Shaping a nanobody against a Campylobacter WGR domain protein

A lysine on a loop of the target, a WGR domain-containing protein from Campylobacter, meets a cluster of polar and aromatic side chains on our starting nanobody. Beside that loop, the site continues across the target's strands.

Target sequence, possibly a single domain: MSFIILHKTMQNHHIRYYSLELSATLFGEFIVKRTYGNVRFKSFTGQKINSFTNYKEAKQFFETMKNKKIRRGYNLPNHNI

Starting nanobody: QVQLVESGGGLVQAGGSLRLSCAASGSIARLNIMGWYRQAPGKQRELVAAILVDVAAYYADSVKGRFTISRDNAKNTVYLQMNSLKPGDTAVYYCNLDENTFSGRSDYWGQGTQVTVSS

Co-folded model of the target and the binder:
């Protein structure tokens, strides 16, 4: 499946992250989980989970959300994670 | 379960350098933050440096330019290179692993390693 972590260094030098994970459940569903927060804090700020019955729809959602964050100034990692 | 083992602490003269290591054993979630906290006697534990997986590092203002955090993902080991050490850097340094799993967040701490900087 797919997994990526996006990050952005803010004007106050804090680092925010936004991860996206596409996985399958034991029941044949496809899950896109988005987890986001700030590196300096001990807990993520939030998490969103979306379910799909079709892989293509899940992948399209994953890519759409990833590209939206990149347009807002989030960066891809320099190498694979 | 994850276990964290720190090493590299000790006694050093002001202006000197130390390199701390923290090896993680066990399975680590792909979304994770490893870092170093420190605690001097009578003070609250404070974040020194943290690294988001191996892609982005945050530093407390008091250590910027002197300390460098890095990570070897093949060994699941994080390092803190501490240069230009000052007596005010004297503390117990703790390795921390903060990870997000499907069921929430898990938080792991090492035993701590003493760093003493003499004038």
């Amino acid at each position: 499946m797919s997994f990526i972590i996006l990050h952005k260094t803010m004007q106050n030098h804090h680092i925010r992250y936004y991860s996206l994970e596409l996985s399958a459940t034991l029941f044949g569903e496809f899950i896109v989980k988005r987890t986001y927060g700030n590196v300096r804090f001990k807990s993520f700020t939030g998490q969103k989970i979306n379910s799909f019955t079709n892989y293509k729809e899940a992948k399209q959602f994953f890519e759409t959300m990833k590209n939206k964050k990149i347009r807002r100034g989030y960066n891809l990692p320099n190498h694979n994670i | 379960q994850v276990q964290l083992v720190e090493s590299g602490g000790g006694l050093v003269q002001a202006g000197g350098s130390l390199r701390l290591s923290c090896a993680a054993s066990g399975s680590i979630a792909r979304l994770n933050i490893m870092g170093w906290y420190r605690q001097a006697p009578g003070k609250q534990r404070e974040l020194v440096a943290a690294i988001l997986v191996d892609v982005a590092a945050y530093y407390a203002d008091s250590v910027k330019g002197r300390f460098t955090i890095s990570r070897d993902n093949a060994k699941n080991t994080v390092y803190l290179q501490m240069n230009s050490l000052k007596p005010g850097d004297t503390a117990v340094y703790y390795c921390n692993l903060d990870e997000n799993t499907f069921s929430g967040r898990s938080d792991y701490w090492g035993q701590g390693t003493q760093v003493t900087v003499s004038s």

Numbering runs sequentially along each chain, with no antibody scheme. That lysine is the target's K42. Every structure here is a model, and every gain or loss of binding is computed rather than measured. Each variant carries two replacements in the nanobody and is compared with the baseline, the best design so far.

The first variant, L31->T in CDR1 with R105->L in CDR3, is predicted to bind far worse. L31 lies across the target's I5, Y17, S19 and T35, while R105 hydrogen bonds to the backbone of its K42. The variant cannot be placed reliably, but a smaller, more polar threonine probably covers those strands poorly.

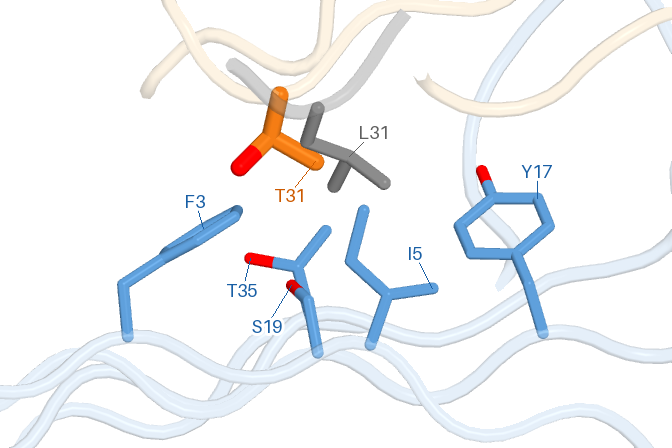
L31->T near the target's I5, Y17, S19 and T35, with the old side chain gray, the new one orange and target residues blue. Only one of the repeated predictions is pictured each time, with dashes for its possible hydrogen bonds; some don't hold up in repeat predictions, and the text doesn't count them.

Pairing A57->P with Y58->F in CDR2 is predicted to impair binding. A57 only grazes the target's I15, and Y58 rests against its H14 and R40. The new pose is uncertain. Proline may strain the backbone, though the two effects cannot be separated here.

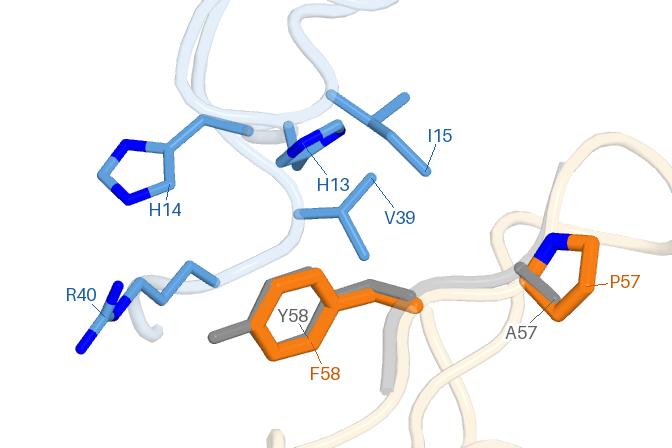
A57->P and Y58->F beside the target's H14, I15 and R40.

With D54->Y in CDR2 and D98->L in CDR3, computed binding goes down sharply. D54 hydrogen bonds to the target's H79, and D98 sits against its K42. No dependable pose emerges, but removing acids from beside a histidine and a lysine plausibly spoils the polar match.

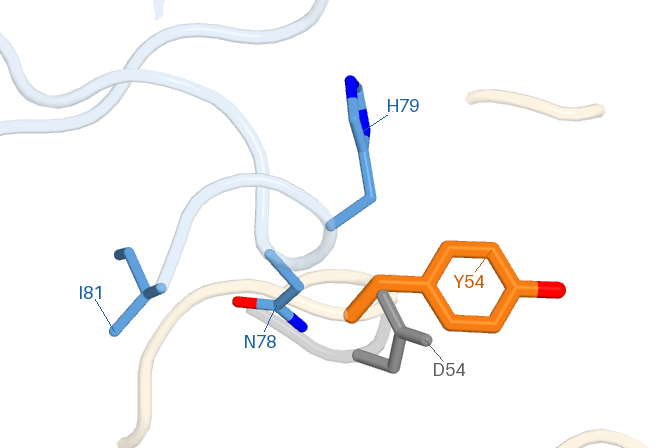
D54->Y near the target's N78, H79 and I81.

N100->D and R105->K, both in CDR3, are predicted to diminish binding greatly. N100 touches the target's F44, an unpromising neighbor for a charge. Lysine at 105 keeps a positive charge near the target's K42 while offering fewer hydrogen bond donors than arginine. Without a trustworthy pose, both explanations are tentative.

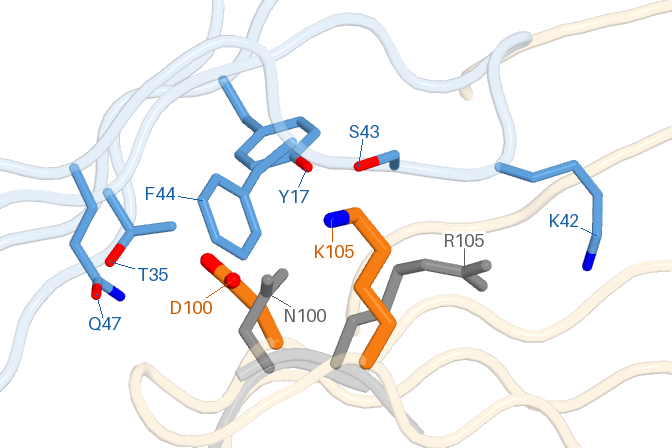
N100->D and R105->K overlaid on the baseline pose, near the target's K42, S43 and F44.

The variant with R30->S in CDR1 and V53->S in CDR2 is predicted to bind worse. R30 leans on the target's F3 and forms a salt bridge with its E21, while V53 touches its I5. The new arrangement is unresolved, but serine supplies neither the charge nor much nonpolar surface.

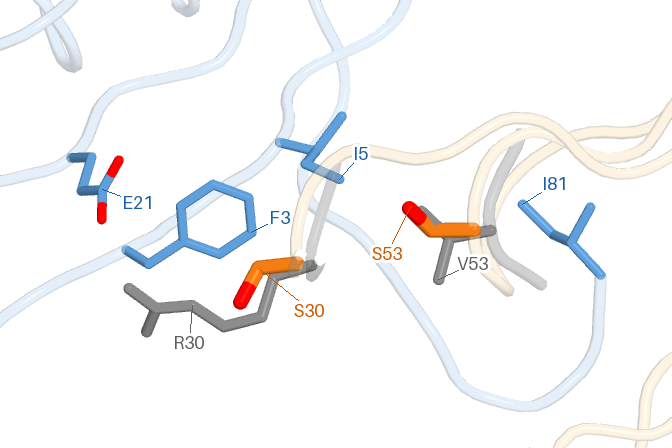
R30->S and V53->S with the target's F3, I5 and E21.

Computed binding also goes down with A50->I and Y58->W in CDR2. Where alanine just brushed the target's V39, isoleucine meets both V39 and R40. Tryptophan keeps the target's R40 but loses H14. Elsewhere, the binder's I33 leaves Y17, its V55 leaves I81, and its D54 loses the hydrogen bond to H79. The added bulk seems to shift the nanobody.

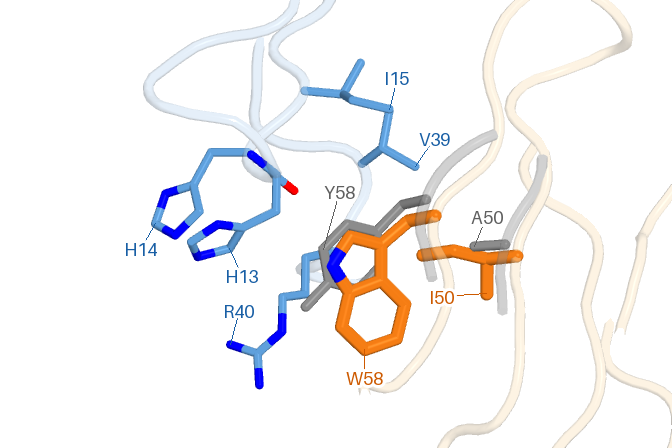
A50->I and Y58->W near the target's H14, V39 and R40.

I33->F in CDR1 with N96->T in CDR3 is predicted to impair binding severely. I33 fits against the target's Y17 and V39, and N96 hydrogen bonds to its K42. The model settles on no clear pose. A ring may crowd the first spot, and threonine may fall short of the lysine.

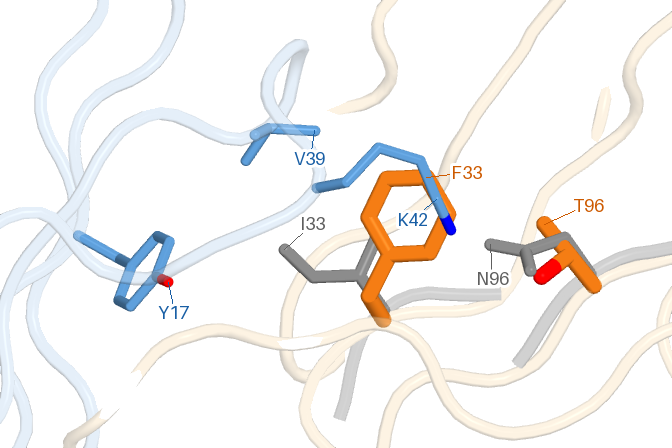
I33->F and N96->T overlaid on the baseline pose, with the target's Y17, V39 and K42.

N100->Y and T101->G in CDR3 are predicted to improve binding. Asparagine touched only the target's F44, whereas tyrosine spans Y17, S43 and F44 and hydrogen bonds to the F44 backbone. Glycine gives up a marginal contact with the target's Q47. The binder's D98 now forms a salt bridge with K42 and a hydrogen bond to the S43 backbone, although its V53 leaves I5 and its V55 leaves I81. The ring probably helps by linking strand and loop, and glycine may let CDR3 adjust. Both replacements enter the baseline.

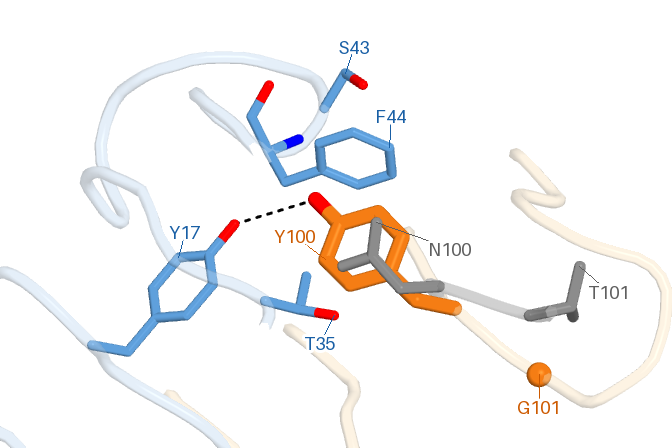
N100->Y and T101->G by the target's Y17, S43 and F44.

Next, A50->T with L52->E in CDR2 is predicted to bind much worse. A50 hardly reaches the target's V39, but L52 nestles among its I5, Y17 and V39. Although the variant has no reliable placement, burying a carboxylate among those nonpolar surfaces is a likely penalty.

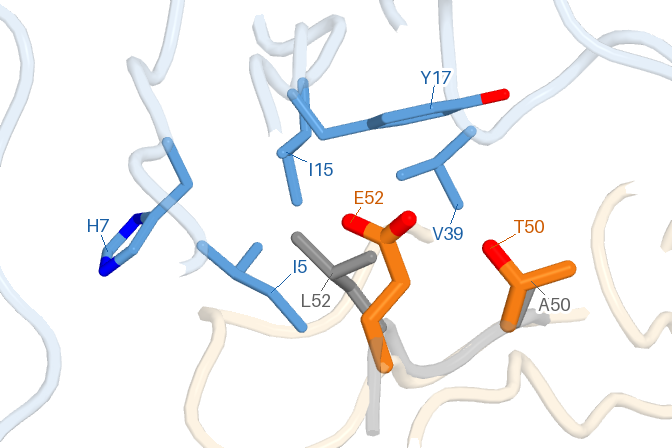
A50->T and L52->E overlaid on the baseline pose, near the target's I5, Y17 and V39.

For L52->K with V55->A, also in CDR2, computed binding goes down steeply. The pose is again uncertain. Alanine would offer less to the target's H7 and P77 than V55 does. Both charges at 52 have now accompanied large losses, suggesting that this patch favors a hydrophobic side chain, though neither was tested alone.

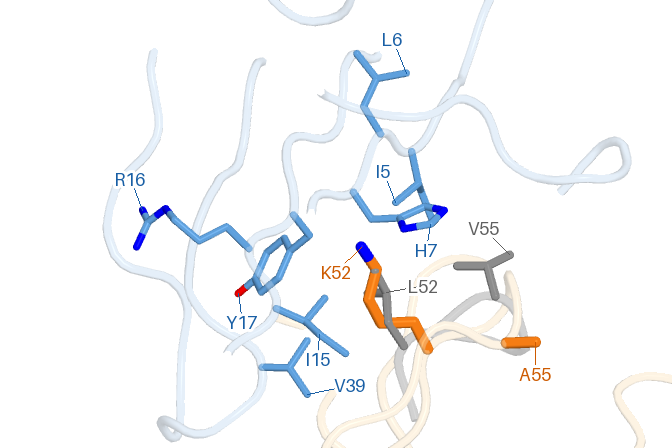
L52->K and V55->A overlaid on the baseline pose, near the target's I5, H7, Y17 and V39.

A56->P in CDR2 together with R105->L is predicted to diminish binding substantially. A56 sits against the target's H7 and I15, where proline could distort the loop. Leucine removes a like charge from beside the target's K42, yet both variants carrying it fare badly. With no clear pose, its share is unknown.

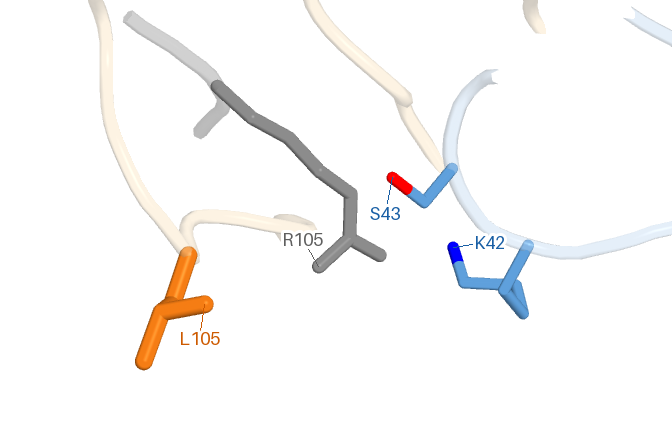
R105->L overlaid on the baseline pose, beside the target's K42 and S43.

The combination of A57->W and N96->K is predicted to bind far worse. Tryptophan adds great bulk where alanine skims the target's I15. Lysine swaps a hydrogen bond partner of the target's K42 for a positive charge. Repulsion is a reasonable guess, as no credible pose is available.

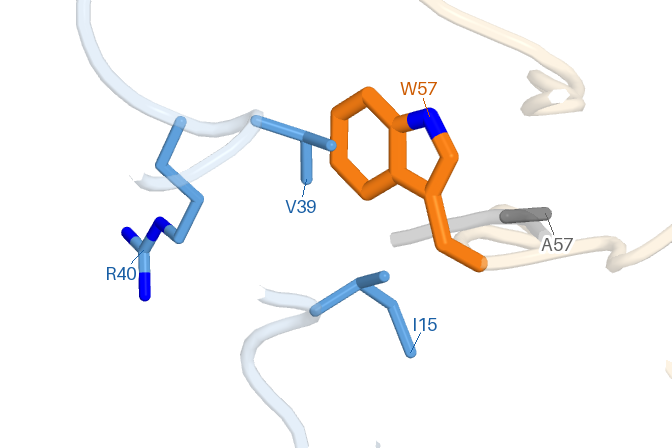
A57->W near the target's I15, V39 and R40.

R30->S with D98->E is predicted to impair binding. Serine still touches the target's F3 but loses the salt bridge to E21. Glutamate keeps the aspartate's bonds to the target's K42 and S43 and also lies along K42, while the binder's L31 picks up F3 and its V53 regains I5. The missing salt bridge is the likelier cost, consistent with the earlier serine at 30.

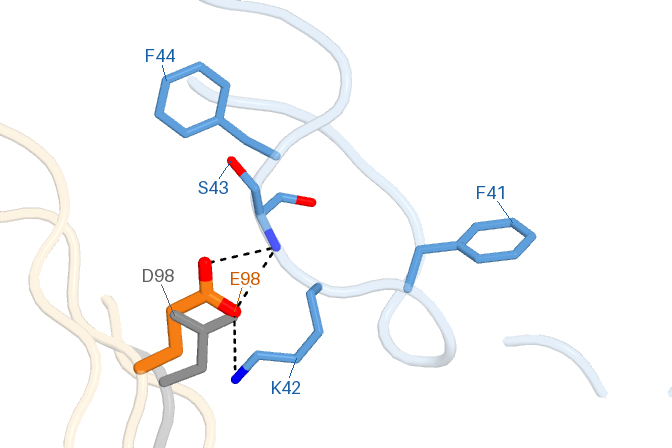
D98->E beside the target's K42, S43 and F44.

With Y100->F and D107->K in CDR3, computed binding goes down a long way. Phenylalanine keeps the target's Y17 and reaches T45, but loses S43, F44 and the backbone hydrogen bond. Lysine scarcely meets the target's K42, with which D107 formed a salt bridge. Further off, the binder's D54 moves from H79 to N78, its A56 leaves H7 and its L47 leaves R40. Either the lost hydroxyl or the reversed charge could drive this rearrangement.

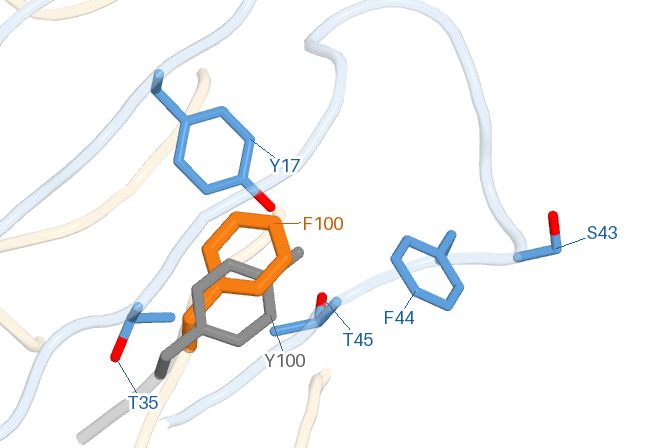
Y100->F with the target's Y17, S43, F44 and T45.

D98->E and R105->Y are predicted to boost binding. Glutamate lies along the target's K42 and keeps the hydrogen bond to the S43 backbone, though the salt bridge disappears. Tyrosine retains arginine's contact with S43 without a positive charge near K42, and the binder's Y58 gains a hydrogen bond to the target's R40. Relieved repulsion may help, but the leucine variants suggest that neutrality is no guarantee. Both replacements are carried forward.

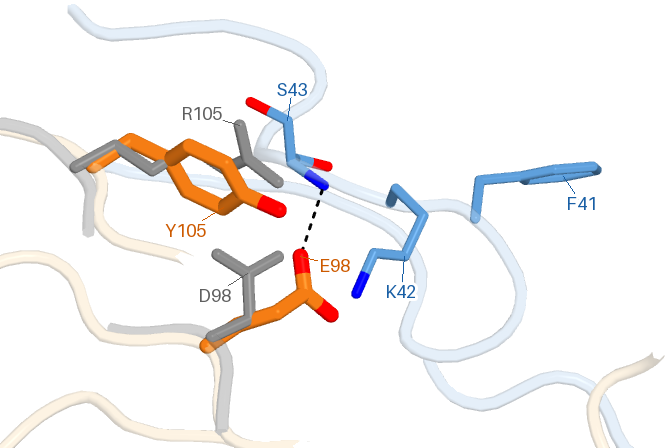
D98->E and R105->Y near the target's F41, K42 and S43.

I33->V with A57->I is predicted to bind much worse. Valine shortens the side chain facing the target's Y17 and V39, and isoleucine enlarges the one near its I15. The pose is unresolved. Every replacement for A57 has accompanied a loss, perhaps because space there is tight.

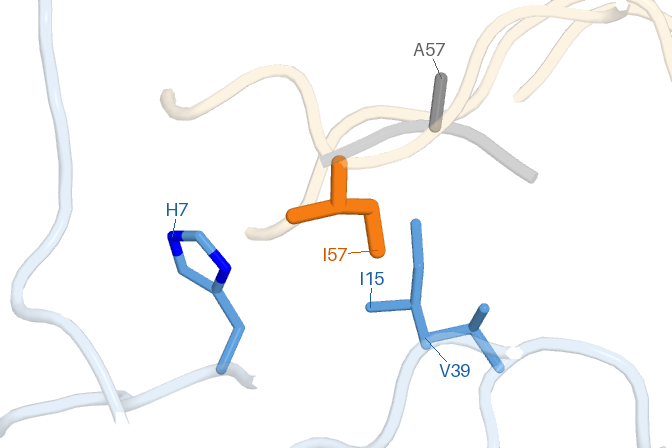
A57->I near the target's H7, I15 and V39.

Combining Y100->E with D107->L is predicted to diminish binding heavily. In this baseline, Y100 hydrogen bonds to the target's Y17 and F44 backbone, and D107 pairs with its K42. No firm pose results, but glutamate lacks the ring and donor hydroxyl, and leucine cannot form a salt bridge.

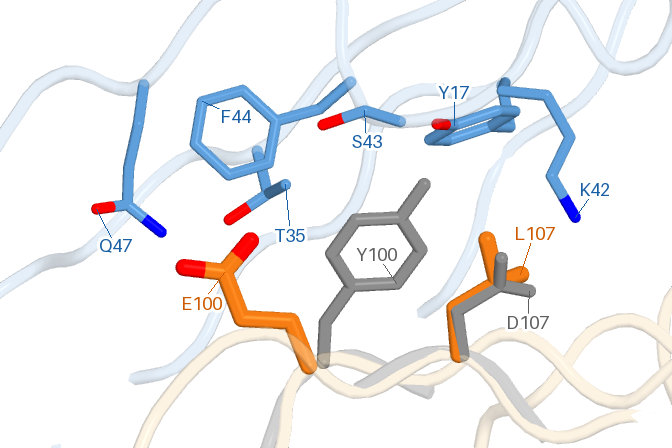
Y100->E and D107->L overlaid on the baseline pose, with the target's Y17, K42 and F44.

For I33->T with Y58->Q, computed binding goes down markedly. Threonine puts a polar group toward the target's Y17 and V39. Glutamine removes a ring that covers the target's H13, H14, I15 and R40. Lost nonpolar surface is a plausible cause, though the variant cannot be positioned with confidence.

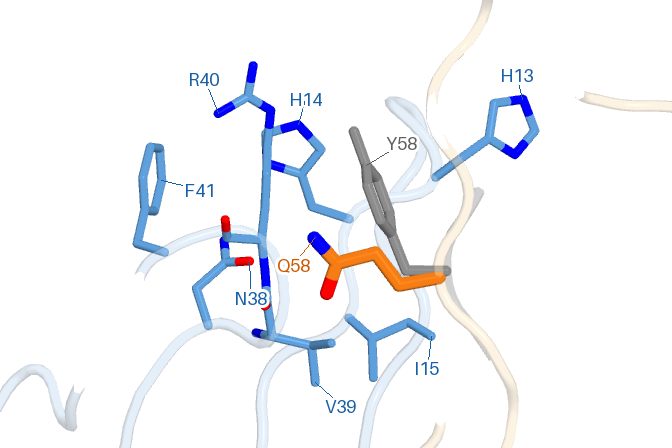
Y58->Q overlaid on the baseline pose, near the target's H13, H14, I15 and R40.

V55->I with Y58->F is predicted to improve binding. Isoleucine keeps the target's H7 and P77 and extends to I5 and I81. Phenylalanine holds the target's H13, H14 and R40, giving up I15 and the hydrogen bond to R40. The binder's Y100 gains packing against Y17 and T35 but loses its bond to the F44 backbone, and its A56 leaves H7. Fuller hydrophobic contact at 55 may explain the gain, and proline now looks the likelier problem in the earlier Y58->F variant. Both replacements are kept.

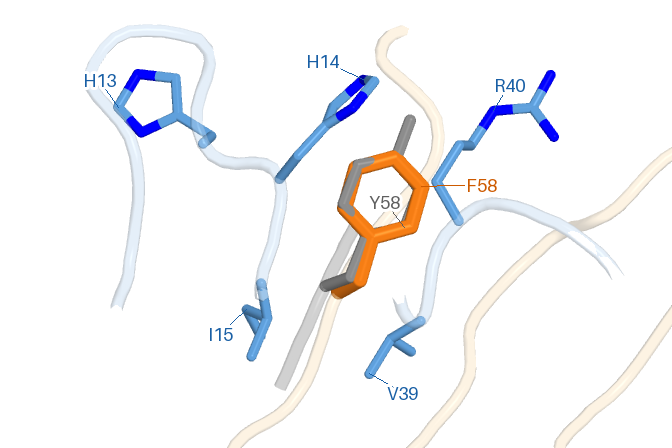
Y58->F beside the target's H13, H14 and R40.

This is the best design overall. It carries V55->I, Y58->F, D98->E, N100->Y, T101->G and R105->Y, has a confidently modelled interface, and is predicted to bind far better than the start.

Final nanobody: QVQLVESGGGLVQAGGSLRLSCAASGSIARLNIMGWYRQAPGKQRELVAAILVDIAAFYADSVKGRFTISRDNAKNTVYLQMNSLKPGDTAVYYCNLEEYGFSGYSDYWGQGTQVTVSS

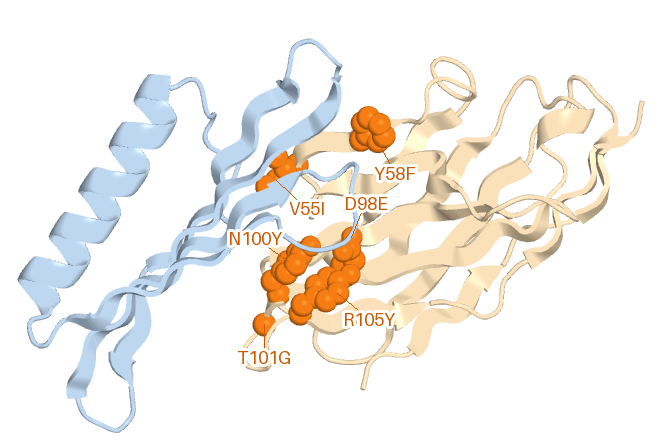
The final complex, with the target pale blue, the binder pale orange and side chains that differ from the start as orange spheres.

Because replacements came in pairs, lessons about single positions remain inferences. Over the target's I5, Y17 and V39, the predictions favor aliphatic side chains at binder positions 31, 33 and 52. They favor isoleucine at 55 toward the target's H7, P77 and I81, and phenylalanine or tyrosine at 58 against its H14 and R40. Around the target's K42 loop, they favor asparagine at 96, acids at 98 and 107, and tyrosines at 100 and 105, with Y100 reaching across to the target's Y17. At the edges, they favor keeping the binder's R30 for E21 and its D54 for H79.

The predictions argue against polar or charged groups on the hydrophobic patch, positive charges facing the target's K42, proline at binder positions 56 and 57, and extra bulk at 33, 50 and 57.